Engineer: The target is a UPF0033 domain-containing protein from a Candidatus Rokubacteria bacterium, possibly just one domain of it: MPVVADKMIDCLGLFCPMPIVKTREALLRMEPGQVLEVTSDDPGSEADMKSWAARTGNELLEMQRNGAVFRFFVRKAR

The starting binder is a nanobody: QVKLEESGGGLVQAGGSLRLSCAASGSVSSIKFQGWFRQAPGKEREFVADILVIFGETYYADSVKGRFTIYRDNYKNTVYLQMNSLKPEDTAVYYCNAALWYQSESYWGQGTQVTVSS

Which site are we looking at?

Analyst: A mostly helical patch of the target: Ile20, Val21 and Arg24, together with Gly44, Ala47, Asp48, Ser51, Trp52, Arg55 and Thr56. Loops add Cys16, Pro17, Asp42 and Arg78. Numbering runs sequentially along each chain, with no antibody scheme. Every structure and every effect on binding here is computed by a model, not measured.

Each round is compared with the reference, the best design so far. At first that is the starting nanobody, which the model cannot place reliably on the target.

Engineer: The first round changes tryptophan 101 to proline, in the binder's CDR3.

Analyst: It underperforms in silico. Proline removes a large aromatic surface and restricts the backbone, but neither version has a reliable pose, so I cannot point to a lost contact.

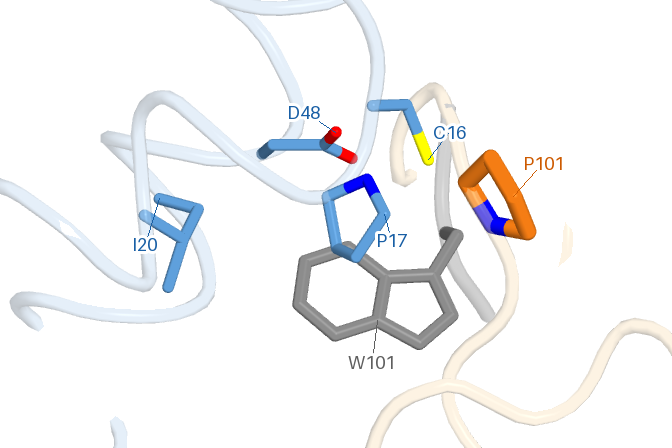
Tryptophan 101 to proline near the target's Cys16, Pro17, Ile20 and Asp48, with the old side chain gray, the new one orange and target residues blue. Only one of the repeated predictions is pictured each time, with dashes for its possible hydrogen bonds; only those that persist from model to model count as bonds in the text.

Engineer: What about phenylalanine 55 to proline, in CDR2?

Analyst: That ranks worse. Again an aromatic ring gives way to a residue that constrains the loop. With the placement still uncertain, either effect could be responsible.

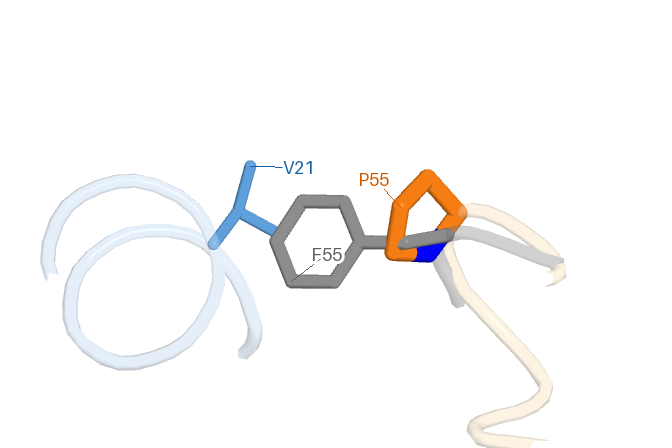
Phenylalanine 55 to proline beside the target's Val21, with the old binder laid onto the new pose.

Engineer: Suppose we pair phenylalanine 55 to asparagine with tyrosine 102 to threonine, in CDR3.

Analyst: The pair is predicted to be harmful. Both edits replace rings with small polar groups. No dependable pose emerges, and their effects cannot be separated.

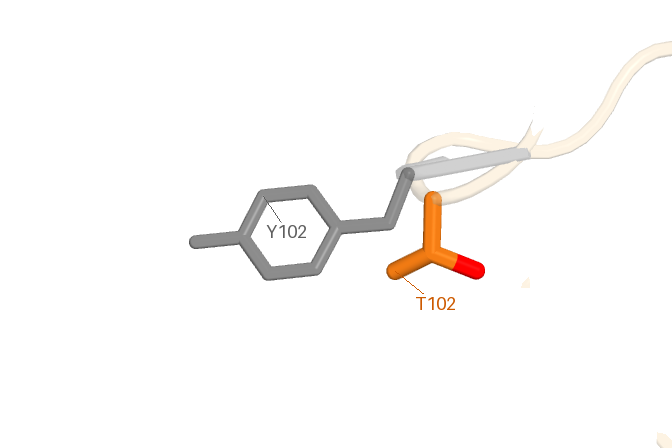
Tyrosine 102 to threonine, with the old binder laid onto the new pose and no target residue close enough to draw.

Engineer: And lysine 32 to arginine, in CDR1?

Analyst: This is expected to be a weaker binder. Arginine keeps the positive charge on a bulkier, flatter group, but there are no trustworthy contacts to explain the drop.

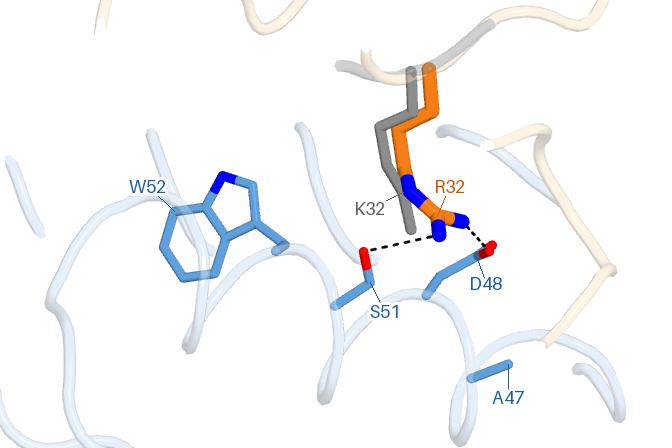
Lysine 32 to arginine near the target's Ala47, Asp48, Ser51 and Trp52.

Engineer: How does phenylalanine 33 to leucine, in CDR1, fare with tyrosine 102 to leucine?

Analyst: It ranks below the reference. Leucine is hydrophobic but lacks a ring's broad face. That might matter at either position, though the pose remains unresolved.

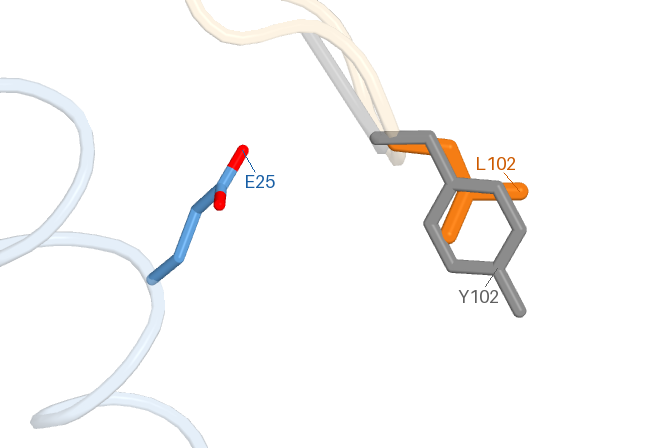
Tyrosine 102 to leucine near the target's Glu25, with the old binder laid onto the new pose.

Engineer: Next is glutamate 57 to arginine, in CDR2.

Analyst: The charge reversal underperforms in silico. The position may prefer an acid, although without a settled placement I cannot name a partner for it.

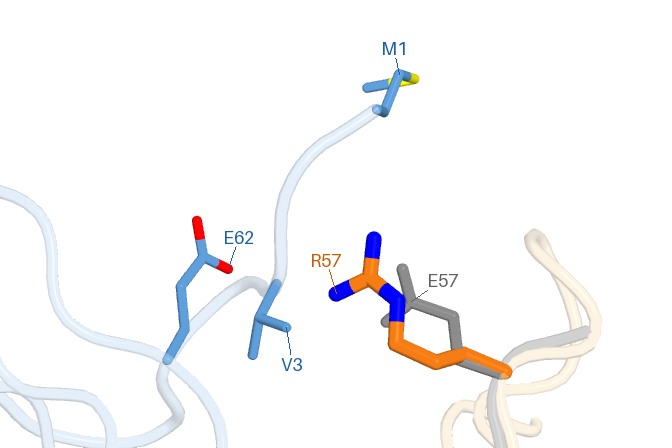
Glutamate 57 to arginine near the target's Met1, Val3 and Glu62, with the old binder laid onto the new pose.

Engineer: What does tyrosine 102 to arginine do on its own?

Analyst: It is predicted to be harmless, ranking about level with the reference. Neither design docks convincingly, so this says little about what the position needs. Tyr102 stays.

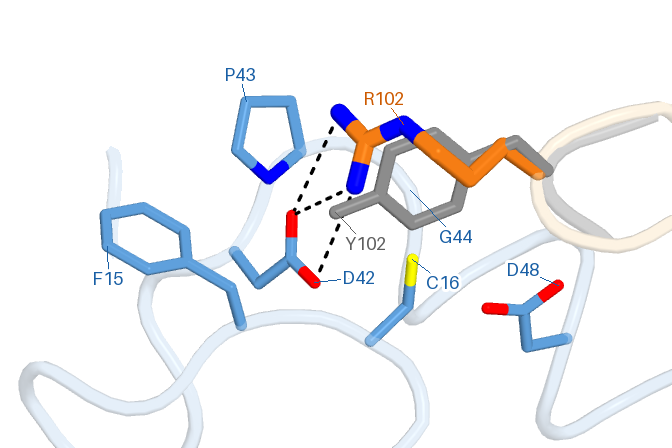
Tyrosine 102 to arginine near the target's Phe15, Cys16, Asp42 and Asp48.

Engineer: And aspartate 50 to leucine, in CDR2?

Analyst: The prediction is for weaker binding. A small acid becomes a greasy side chain unable to form hydrogen bonds. That could be the cost, but no reliable pose confirms it.

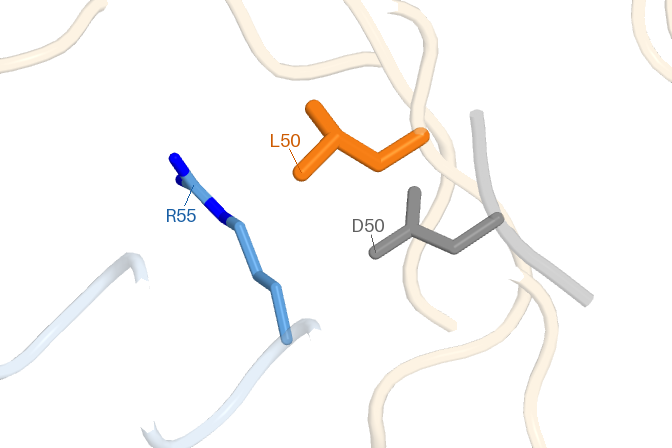
Aspartate 50 to leucine beside the target's Arg55.

Engineer: Take serine 104 to asparagine, in CDR3.

Analyst: It ranks worse. The side chain stays polar and grows a little, and the uncertain placement offers no explanation.

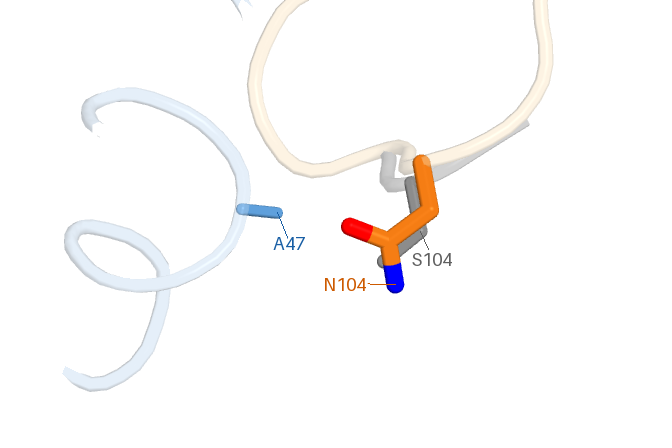
Serine 104 to asparagine near the target's Ala47.

Engineer: What about tyrosine 59 to phenylalanine, in CDR2, with tyrosine 102 to valine?

Analyst: Together they are predicted to be harmful. Both lose a hydroxyl, and position 102 also loses its ring. The model still cannot place the binder, so the starting design remains the reference.

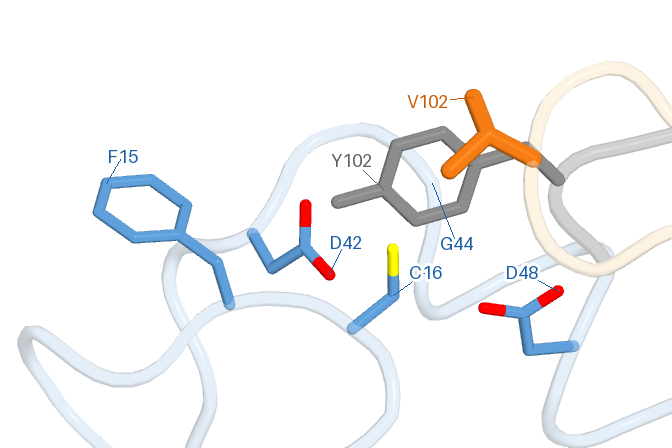
Tyrosine 102 to valine near the target's Cys16, Asp42, Gly44 and Asp48.

Engineer: Now leucine 52 to phenylalanine, in CDR2.

Analyst: This outperforms the reference in silico. A confident pose appears, with the binder's Phe52 resting against the target's Trp52. The flat ring probably matches that tryptophan better than branched leucine does, helping to settle the binder in one orientation. The design with Phe52 becomes the reference.

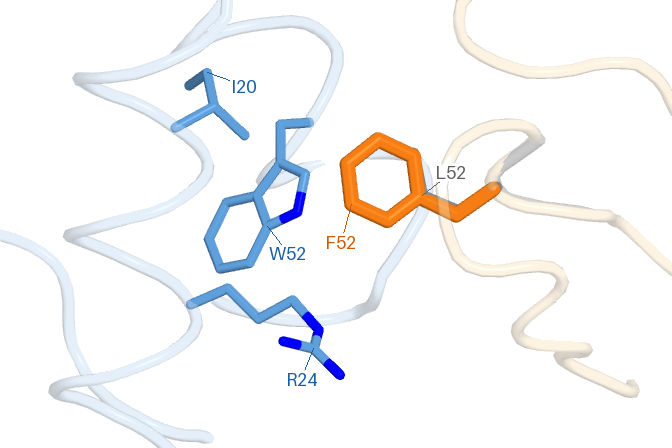
Leucine 52 to phenylalanine among the target's Ile20, Arg24 and Trp52.

Engineer: On that background, what do isoleucine 54 to leucine and glutamate 57 to aspartate do in CDR2?

Analyst: The modelled interface improves. The binder's Ile54 only grazes the target's Pro17 and Val21, whereas Leu54 sits properly against Pro17. At binder position 57, glutamate lies along the target's Arg24 and forms a salt bridge with it. The shorter aspartate gives up the packing but keeps the bridge.

Leucine's different branching may suit the proline ring, or the less flexible acid may hold its partner more easily. The edits come together, so neither gets sole credit, and both carry forward.

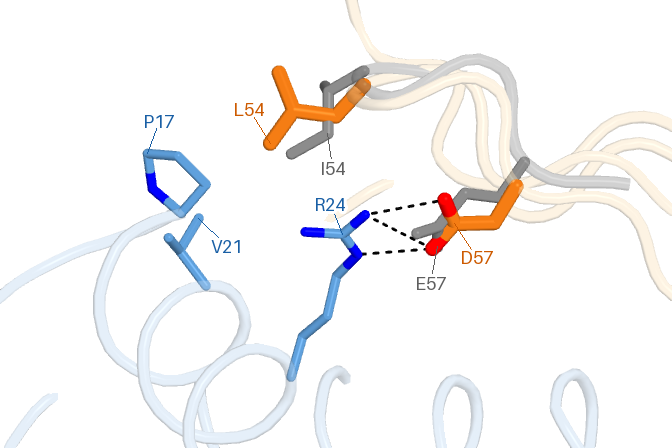
Isoleucine 54 to leucine and glutamate 57 to aspartate, with the target's Pro17, Val21 and Arg24.

Engineer: How about phenylalanine 33 to tyrosine?

Analyst: That is expected to be a much weaker binder. In the reference, the binder's Phe33 nestles against the target's Trp52, Arg55 and Thr56. With tyrosine, the model no longer finds a reliable pose. The only addition is a hydroxyl, so I infer that the spot lacks either room or a hydrogen-bond partner for it. Phe33 stays.

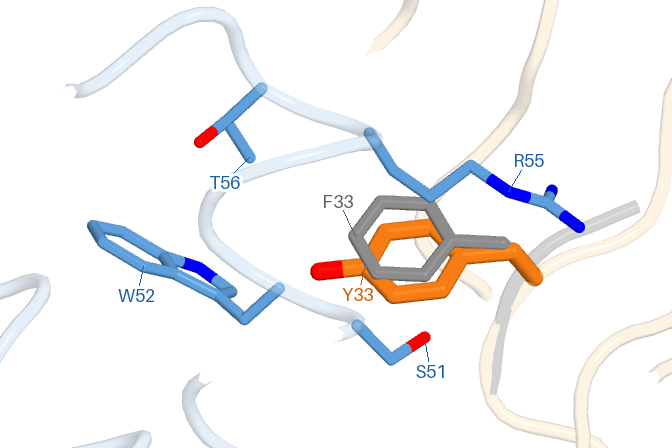
Phenylalanine 33 to tyrosine beside the target's Ser51, Trp52, Arg55 and Thr56.

Engineer: And aspartate 57 to asparagine with tyrosine 102 to histidine?

Analyst: The pair ranks far worse, and the pose becomes uncertain. In the reference, the binder's Asp57 pairs with the target's Arg24. The binder's Tyr102 lies against the target's Cys16, Asp42, Gly44 and Asp48, with a hydrogen bond to Asp42 and another from its backbone to Asp48.

Neutral asparagine cannot form a salt bridge, and histidine has less reach than tyrosine. Losing the acid is a plausible cause, consistent with the earlier result for Arg57, but histidine may contribute. Neither edit is kept.

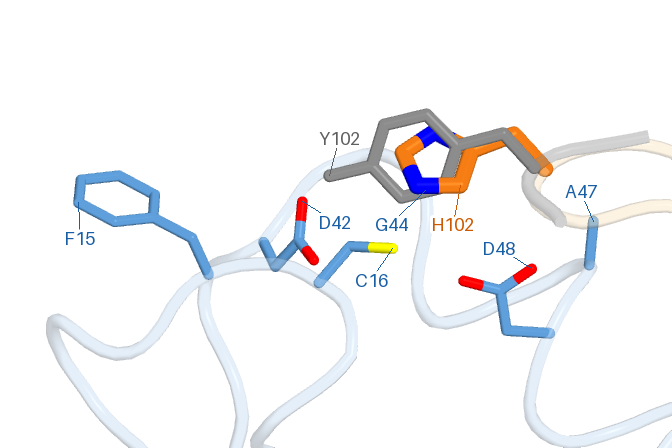
Tyrosine 102 to histidine near the target's Cys16, Asp42, Gly44 and Asp48.

Engineer: What happens with lysine 32 to methionine?

Analyst: The modelled interface improves greatly. The binder's Lys32 forms a salt bridge with the target's Asp48 and hydrogen bonds to that residue's backbone and to Ser51. Met32 gives those up and instead packs against the target's Ile20, Asp48 and Trp52.

A charged group pays a price for leaving water, and its polar bonds may not repay that beside such hydrophobic neighbours. Methionine is similarly long and flexible but uncharged. This reading also fits arginine's poor showing here. Met32 joins the reference.

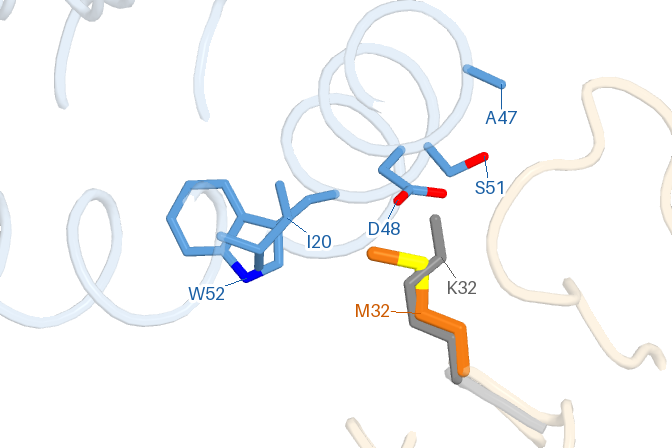
Lysine 32 to methionine among the target's Ile20, Asp48, Ser51 and Trp52.

Engineer: Then aspartate 50 to glutamine, together with tyrosine 102 to valine?

Analyst: The ranking is essentially unchanged. The binder's Asp50 forms a salt bridge with the target's Arg55. Gln50 instead lies against that arginine and hydrogen bonds to its side chain and backbone, and the binder's Ala99 also comes into contact with it. Val102 keeps the packing on the target's Gly44 and the backbone hydrogen bond to Asp48, but loses tyrosine's other contacts, including the bond to Asp42.

Gains around Arg55 may offset those losses, or both edits may matter little. The reference stays as it is.

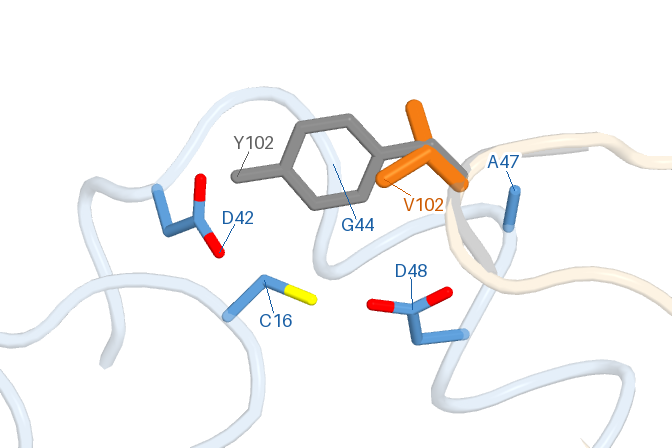
Tyrosine 102 to valine near the target's Cys16, Asp42, Gly44 and Asp48.

Engineer: Which design comes out best overall?

Analyst: The one combining lysine 32 to methionine, leucine 52 to phenylalanine, isoleucine 54 to leucine and glutamate 57 to aspartate. It has a confident pose and is expected to be a far stronger binder than the starting nanobody.

Its sequence is: QVKLEESGGGLVQAGGSLRLSCAASGSVSSIMFQGWFRQAPGKEREFVADIFVLFGDTYYADSVKGRFTIYRDNYKNTVYLQMNSLKPEDTAVYYCNAALWYQSESYWGQGTQVTVSS

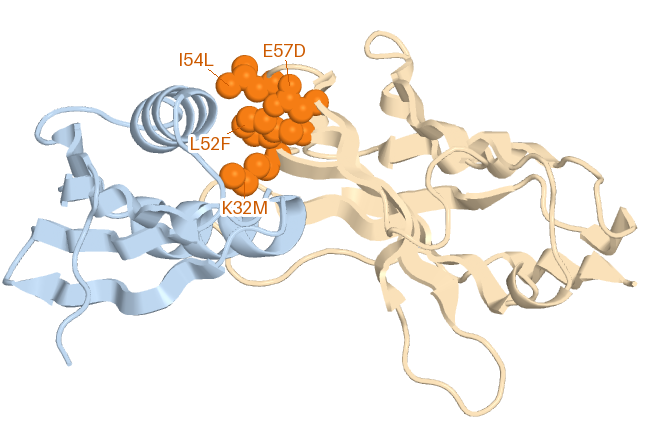
The whole final complex, with the target pale blue, the binder pale orange and the side chains that differ from the start as orange spheres.

Engineer: So what does this target want from a binder?

Analyst: The predictions favor a hydrophobic core around the target's Trp52. The binder's Met32, Phe33 and Phe52 all meet that ring, and Met32 and Phe52 also cover Ile20. That suggests a flexible nonpolar chain at binder position 32 and plain aromatic rings at 33 and 52. Around the core, the binder's Leu54 meets the target's Pro17, Phe55 meets Val21 and Arg24, Tyr59 meets Thr56, and Trp101 spans Cys16, Pro17, Ile20 and Asp48.

They also favor acidic or polar partners for the target's arginines. The binder's Asp57 pairs with Arg24, while Asp50 and Asn97 engage Arg55. Glutamine at 50 with valine at 102 is tolerated, so neither that charge nor that ring looks essential. In the binder's framework, Asp62 pairs with the target's Arg78, though the binder's Lys65 puts a like charge nearby, and neither position is varied.

The clearest things to avoid in the modelled binder are a positive charge at 32 and a hydroxyl on the ring at 33. With less certainty, because the evidence comes from paired edits or unsettled poses, the predictions also argue against losing the acid at 57, placing leucine at 50, or replacing the rings at 55 and 101 with proline.